User: Which surface of the mitochondrial import receptor TOM20 does this nanobody cover?

Target: MIGLPDLKDVEAVQKFFLEEVQLGEELLARGDYEKGVDHLSNAVSVCGQPQQLLQVLQQTLPHPVFQMLIQRLPAVRQRFLAGMTAQNLVEDDVE

Starting nanobody: QVQLVESGGGLVQAGGSLRLSCTASGRTDIIKLMAWFRQAPGKEREFLATVSLIFDHTYYMDSVKGRFTISRDKGKNTVYLQMDSLKPEDTAVYYCTAAKSLVGSPDYWGQGTQVTVSS

The two are predicted to dock like this:
Amino acid sequence: MIGLPDLKDVEAVQKFFLEEVQLGEELLARGDYEKGVDHLSNAVSVCGQPQQLLQVLQQTLPHPVFQMLIQRLPAVRQRFLAGMTAQNLVEDDVE
Amino acid sequence: QVQLVESGGGLVQAGGSLRLSCTASGRTDIIKLMAWFRQAPGKEREFLATVSLIFDHTYYMDSVKGRFTISRDKGKNTVYLQMDSLKPEDTAVYYCTAAKSLVGSPDYWGQGTQVTVSS
Repeated sequence: MIGLPDLKDVEAVQKFFLEEVQLGEELLARGDYEKGVDHLSNAVSVCGQPQQLLQVLQQTLPHPVFQMLIQRLPAVRQRFLAGMTAQNLVEDDVE
Repeated sequence: QVQLVESGGGLVQAGGSLRLSCTASGRTDIIKLMAWFRQAPGKEREFLATVSLIFDHTYYMDSVKGRFTISRDKGKNTVYLQMDSLKPEDTAVYYCTAAKSLVGSPDYWGQGTQVTVSS
């Protein structure tokens, strides 16, 4: 499991986003599409505007690679939601 | 730092063709995308086409799809824009751009090259 940033810390989340994008792109460049897509999906999952990011990725990624990303998102989103619950972010925000 | 130099602009009659070139120099190892934009007088910059240097994957806006072709020469760090079936409304300054990421805005811009399409 990739270590999640402190989700209440906006700067930590932004740094995590940029690092996951960079690592994902480096792995894709080396042909490790599975791991590269995993890191890009982490970036999408913490992104404030994930639909805009996915539109850009659909333009810049070959279709098979973009489909791998889309297939990974539900599992990664579950890990993100589990991380939010463990950090009490969902309960705190509801109140 | 990356520098981009465009060439190949000029005057051409409607229906004609031009091929623009853009050569990147400097730290070209960090570039993941190159793209072409244009700006007509009094209008905003318009994105046209992009090529991923990771995948050689291309994408075109509908306004130029089928008429323009983006390509690259890997050995020379050069990207081309082949423009066919040119129309007077294609008259603009054409800019080459480069980005360090598959997402986000261009990080580097060329100086631009003028394309003028006469009727």

Expert: It covers two helical stretches of the target, Val21 to Tyr33 and Leu53 to Thr60, plus the loop residues Leu61 and Pro62. Much of the patch is hydrophobic, with charged Glu25 and polar Gln59 and Thr60 mixed in. All structures and binding effects here come from computation, and none is an experimental result.

The binder's CDR1 places Lys32 against target Glu25 and Leu33 against target Thr60. In CDR2, Ile54, Phe55, His57 and Tyr59 span the surface from target Ala29 to Gln59. In CDR3, Ser101 and Leu102 meet target Glu25, while Val103 lies among aliphatic side chains. Numbering is sequential along each chain, without an antibody scheme, and every substitution is in the binder.

User: What does p.Lys32Glu + p.Ser101His do?

Expert: It is predicted to diminish binding sharply. Binder Lys32 originally rests against target Glu25, and binder Ser101 hydrogen-bonds to it, but the variant has no reliable placement. A new carboxylate could repel that glutamate and histidine could crowd it, though the two effects cannot be separated. The starting sequence remains the working design.

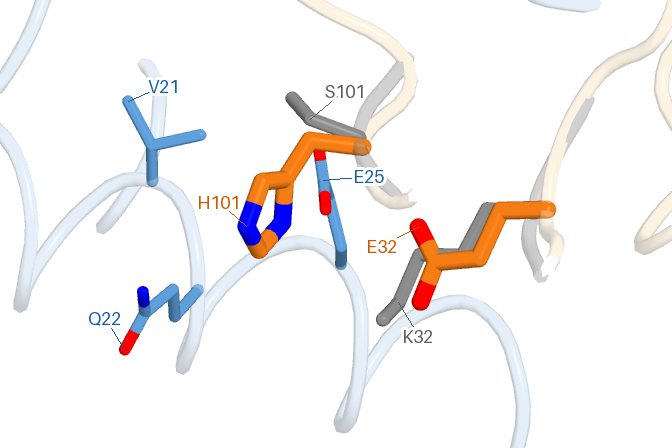
Substitutions p.Lys32Glu + p.Ser101His near target Val21, Gln22 and Glu25, with old side chains gray, new ones orange and target residues blue. The close-ups each come from a single predicted structure, whose polar contacts are dashed; the text counts only contacts that most of the models share.

User: What about p.Ser101Tyr alone?

Expert: This variant is far less likely to bind, by the model, and is dropped. No dependable bound arrangement emerges. Serine's small hydroxyl side chain reaches target Glu25, whereas tyrosine carries its hydroxyl beyond a bulky ring, probably too far out to make the same bond.

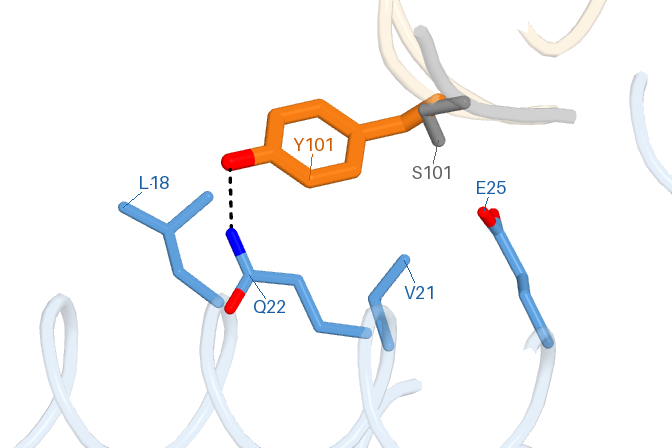
Substitution p.Ser101Tyr beside target Leu18, Val21, Gln22 and Glu25.

User: How does p.Ile54Val + p.Val103Gly fare?

Expert: The pair is predicted to diminish binding greatly, so the working design stands. Binder Ile54 touches target Ala29, and binder Val103 sits against target Val21, Leu53, Val56 and Leu57. Trimming both leaves the docking uncertain, plausibly because hydrophobic surface disappears from two loops at once.

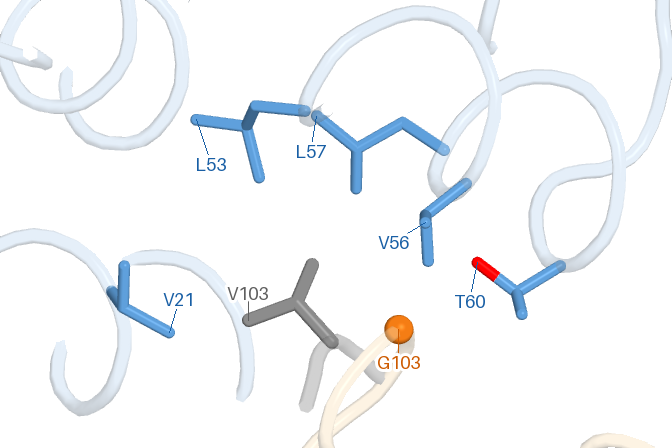
Substitution p.Val103Gly, overlaid on the earlier pose, with target Val21, Leu53, Val56 and Leu57.

User: And p.Ser52Asn + p.Tyr59Trp + p.Leu102Phe?

Expert: This combination is predicted to boost binding and becomes the working design. Binder Ser52 only grazes target Thr60, but the longer asparagine hydrogen-bonds to its backbone. Binder Trp59 lies against target Gln59, as tyrosine does. Binder Phe102 keeps the backbone hydrogen bonds to target Glu25 and Thr60, while its packing shifts from target Glu25 and Thr60 to Glu25 and Leu61. Binder Lys32 also gains a salt bridge to target Glu25. Better polar pairing and a broader hydrophobic face may both contribute, but no single substitution can take the credit.

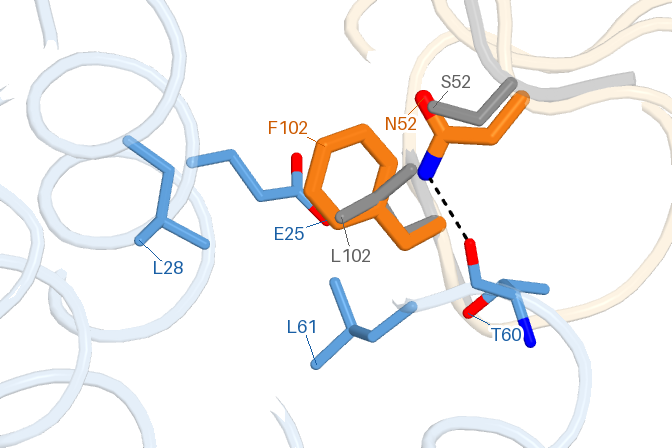
Substitutions p.Ser52Asn + p.Leu102Phe with target Glu25, Leu28, Thr60 and Leu61.

User: What happens with p.Trp59Glu + p.Phe102Tyr?

Expert: By the model, binding becomes much less likely, and neither is kept. Binder Glu59 still touches target Gln59, but binder Tyr102 lacks the backbone bond to target Thr60. The binder also loses its Lys32 salt bridge, the His57 bond to target Gln59 and the Val103 contact with target Val56. Added polarity at two packing positions may unsettle the wider interface.

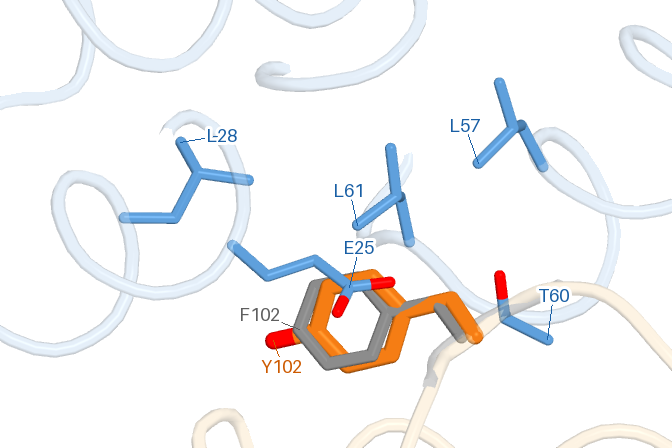
Substitution p.Phe102Tyr among target Glu25, Leu28, Leu57, Thr60 and Leu61.

User: What is the prediction for p.Asn52Phe + p.Phe55Leu?

Expert: It is expected to diminish binding severely and is set aside. The model cannot settle on a complex. Phenylalanine's side chain cannot replace the bond from binder Asn52 to target Thr60, and leucine may cover less of the surface under binder Phe55, formed by target Leu28, Tyr33, Leu61, Pro62 and Val65.

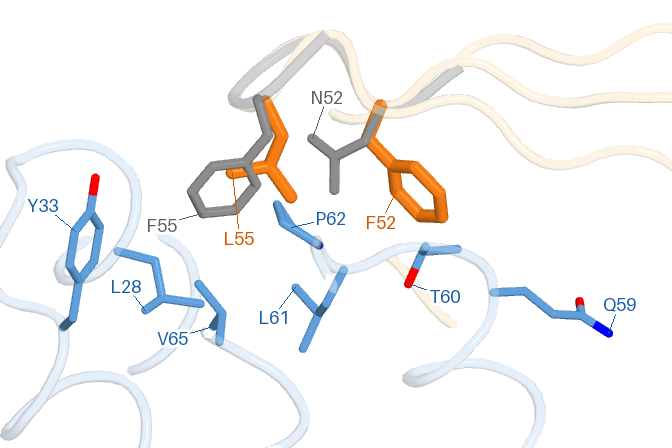
Substitutions p.Asn52Phe + p.Phe55Leu, overlaid on the earlier pose, near target Leu28, Tyr33, Thr60 and Pro62.

User: How about p.His57Asn?

Expert: The variant is more likely to bind, by the model, and takes over as the working design. Histidine hydrogen-bonds to the backbone of target Gln59 and Leu61. Asparagine bonds to that of Thr60 and Leu61, and retains packing only against target Pro62. Binder Trp59 now reaches target Gln58, although binder Phe55 loses target Val65 and binder Val103 loses target Val56. The compact amide, which can both donate and accept hydrogen bonds, seems to suit the backbone where this helix ends.

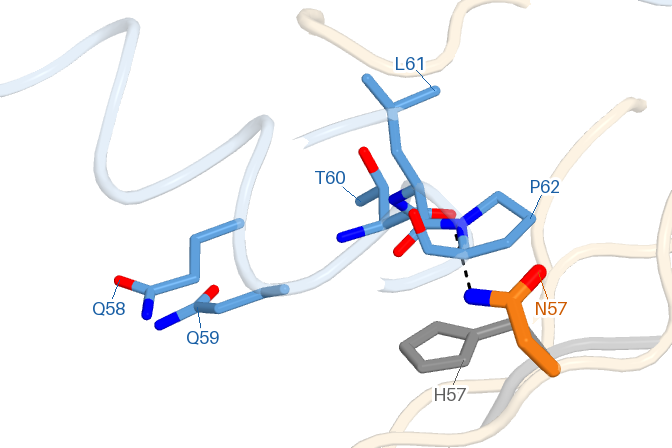
Substitution p.His57Asn alongside target Gln58 through Pro62.

User: What follows from p.Trp59Tyr + p.Phe102Leu?

Expert: Restoring these starting residues is predicted to diminish binding markedly, so the working design is unchanged. Binder Tyr59 touches target Gln59 but misses Gln58. Binder Leu102 preserves the backbone bonds but loses target Leu61. This suggests that the reach of the larger side chains matters at one or both positions.

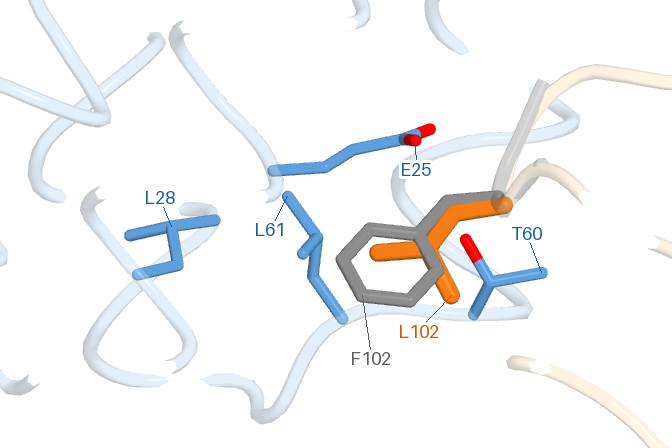
Substitution p.Phe102Leu with target Glu25, Leu28, Thr60 and Leu61.

User: And p.Phe102Gly by itself?

Expert: The model makes this variant far less likely to bind, and it is discarded. Its position on the target is unresolved. Glycine could in principle form the same backbone bonds, but it has no ring to lay against target Glu25 and Leu61, and it may loosen CDR3.

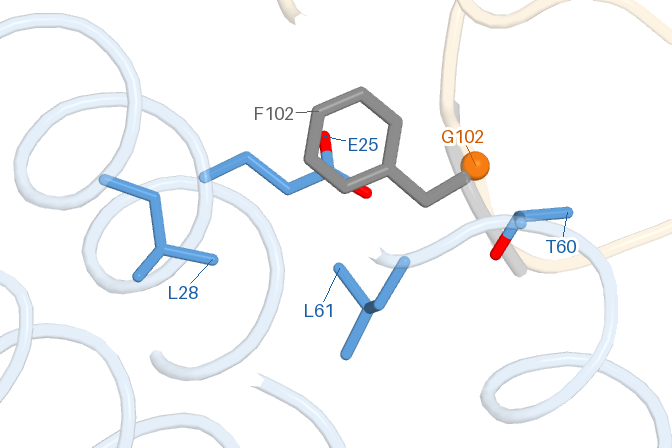
Substitution p.Phe102Gly, overlaid on the earlier pose, facing target Glu25, Leu28, Thr60 and Leu61.

User: What does p.Gly104Ser do?

Expert: Predicted binding is essentially unchanged, and the working design keeps glycine. Neither residue makes a lasting contact with the target, which may be why a small polar addition is tolerated.

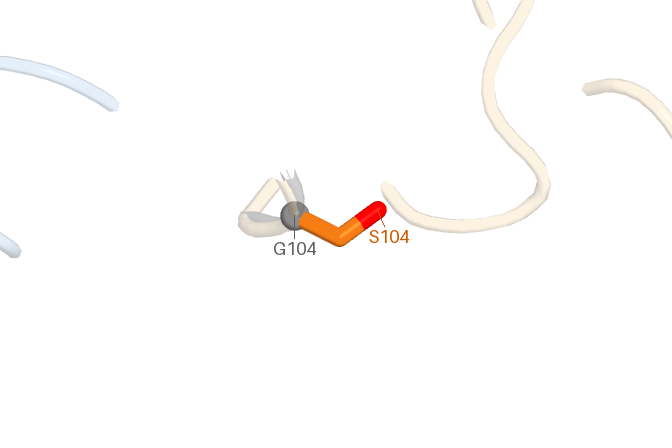
Substitution p.Gly104Ser, with no target residue near enough to draw.

User: How does p.Phe55Leu + p.Asn57Trp compare?

Expert: It is predicted to diminish binding and is not carried forward. Binder Leu55 holds on to target Leu28 and Pro62 but loses Tyr33. Binder Trp57 bonds to the backbone of target Gln59 and Leu61 and packs along Thr60 to Pro62, much like the earlier histidine. Either the missing aromatic contact or the shifted hydrogen bonding could be responsible.

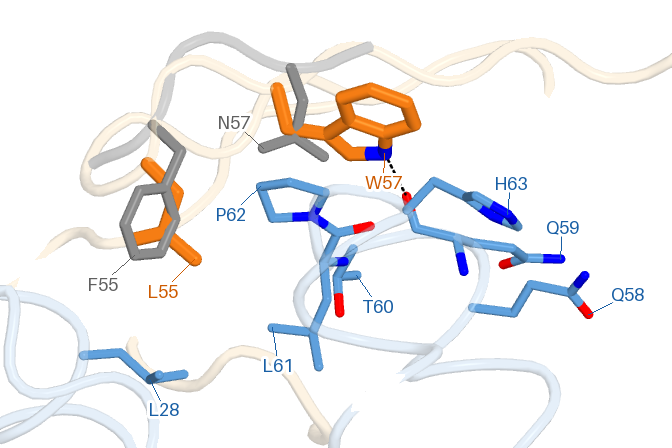
Substitutions p.Phe55Leu + p.Asn57Trp near target Leu28 and Gln58 through His63.

User: What about p.Phe55Leu + p.Asn57Lys + p.Trp59Tyr?

Expert: This variant is much less likely to bind, by the model, and the working design stays. There is no trustworthy structure to inspect. Smaller side chains may give up target Tyr33 and Gln58, as in earlier variants, while a long, charged lysine seems a poor match for asparagine's bonds to the target backbone.

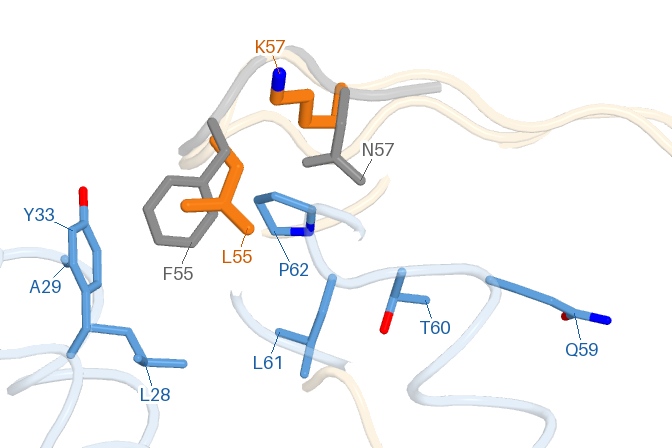
Substitutions p.Phe55Leu + p.Asn57Lys, overlaid on the earlier pose, with target Leu28, Tyr33 and Gln59 through Pro62.

User: And p.Phe102Trp + p.Val103Ala?

Expert: Together they are predicted to boost binding, and both enter the working design. Binder Trp102 retains phenylalanine's contacts and adds packing against target Leu28 and Thr60. Binder Ala103 gives up target Leu53 and Leu57, keeps Val21, and uses its own backbone to hydrogen-bond to target Glu25. The binder's framework residue Phe47 also meets target Gln59. A smaller neighbor may let the large indole settle in, although neither substitution is tested alone.

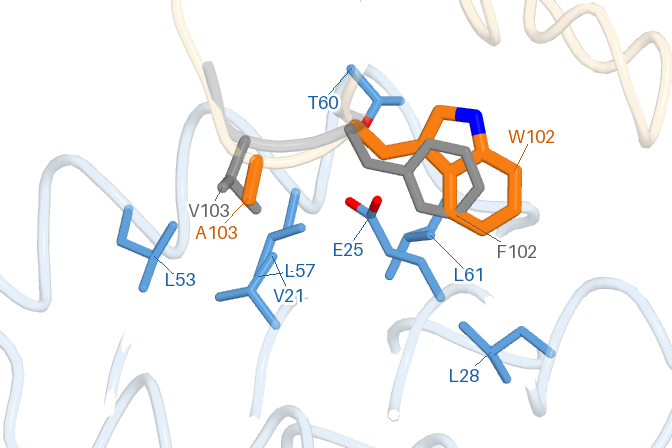
Substitutions p.Phe102Trp + p.Val103Ala among target Val21, Glu25, Leu28, Leu53, Leu57, Thr60 and Leu61.

User: What comes of p.Ile54Val + p.Phe55Pro?

Expert: Binding is predicted to diminish steeply, so the pair is rejected. No clear binding mode appears. Valine shortens the side chain facing target Ala29, while proline removes the aromatic ring lying against target Leu28, Tyr33 and Pro62 and may distort CDR2.

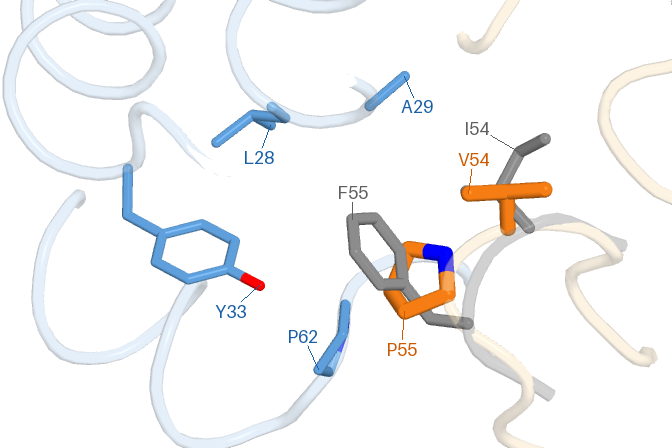
Substitutions p.Ile54Val + p.Phe55Pro, overlaid on the earlier pose, beside target Leu28, Ala29, Tyr33 and Pro62.

User: How does p.Leu33Asn + p.Phe55Trp + p.Ala103Leu turn out?

Expert: By the model, it is far less likely to bind, and none of the three is adopted. Its contacts cannot be assigned reliably. Asparagine puts a polar group where binder Leu33 rests on target Thr60. Tryptophan may be too large for the site of binder Phe55, and leucine could crowd the space by target Val21.

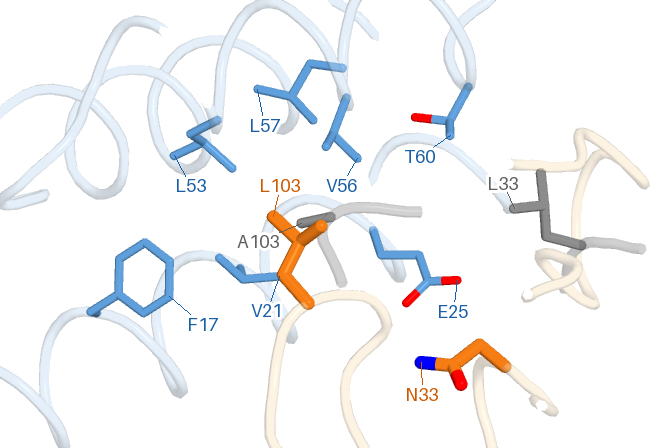
Substitutions p.Leu33Asn + p.Ala103Leu with target Val21, Glu25, Leu53, Val56, Leu57 and Thr60.

User: What is the effect of p.Asn57Tyr + p.Trp102Arg?

Expert: The pair is predicted to diminish binding heavily, leaving the working design in place. The variant finds no convincing fit. Tyrosine lacks the short amide that bonds to target Thr60 and Leu61. Arginine might attract target Glu25, but probably cannot replace an indole against hydrophobic target Leu28 and Leu61.

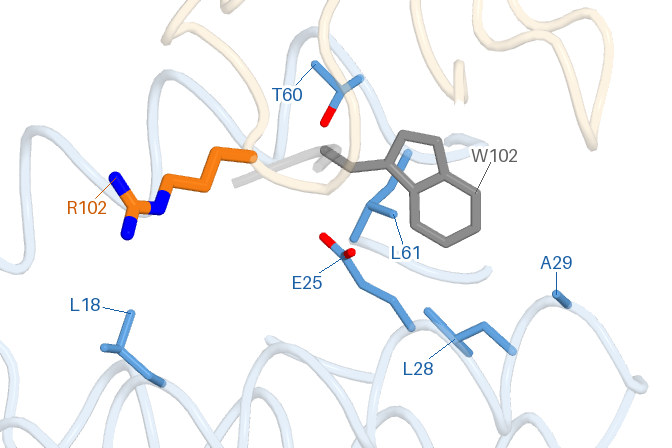
Substitution p.Trp102Arg, overlaid on the earlier pose, near target Glu25, Leu28, Thr60 and Leu61.

User: And p.Phe55Leu + p.Gly104Val?

Expert: The model rates it much less likely to bind, and it is not retained. Its placement is uncertain. Leucine again removes the ring facing target Tyr33. Binder Gly104 only brushes target Val56, so contacts say little about that substitution, though a branched valine might strain the loop.

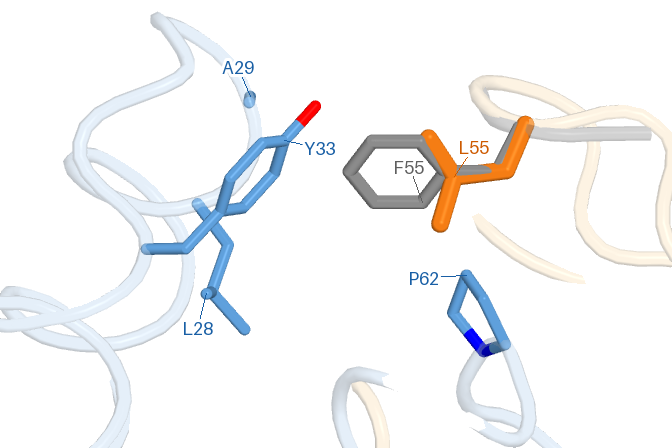
Substitution p.Phe55Leu, overlaid on the earlier pose, with target Leu28, Ala29, Tyr33 and Pro62.

User: Which design is best overall?

Expert: The one carrying p.Ser52Asn + p.His57Asn + p.Tyr59Trp + p.Leu102Trp + p.Val103Ala. By the model, it is far more likely to bind than the starting nanobody, and its interface is predicted with confidence.

Final nanobody: QVQLVESGGGLVQAGGSLRLSCTASGRTDIIKLMAWFRQAPGKEREFLATVNLIFDNTWYMDSVKGRFTISRDKGKNTVYLQMDSLKPEDTAVYYCTAAKSWAGSPDYWGQGTQVTVSS

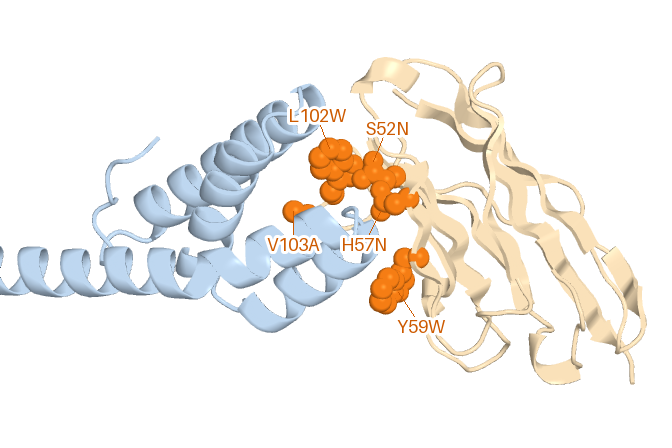
The whole final complex, with the target pale blue, the binder pale orange and side chains that differ from the start as orange spheres.

User: What does this target want from a binder?

Expert: The predictions favor aromatic packing supported by short polar side chains. On the binder, that means tryptophan at 102 against target Glu25, Leu28, Thr60 and Leu61, paired with a small alanine at 103. It also means phenylalanine at 55 against target Leu28, Tyr33 and Pro62, and tryptophan at 59 over target Gln58 and Gln59. Binder asparagines at 52 and 57 hydrogen-bond to the target backbone around Thr60 and Leu61. Target Glu25 is met by binder Lys32, Ser101 and the CDR3 backbone, while binder Leu33 and Ile54 add aliphatic contacts.

The predictions argue against bulky rings at binder position 101 and against stripping the side chain from 102. Variants with acids at 32 or 59, tyrosine or arginine at 102, large residues at 52 or 57, or any tested replacement of Phe55 also fare worse. Most of those warnings come from combined substitutions, so each position's share remains uncertain.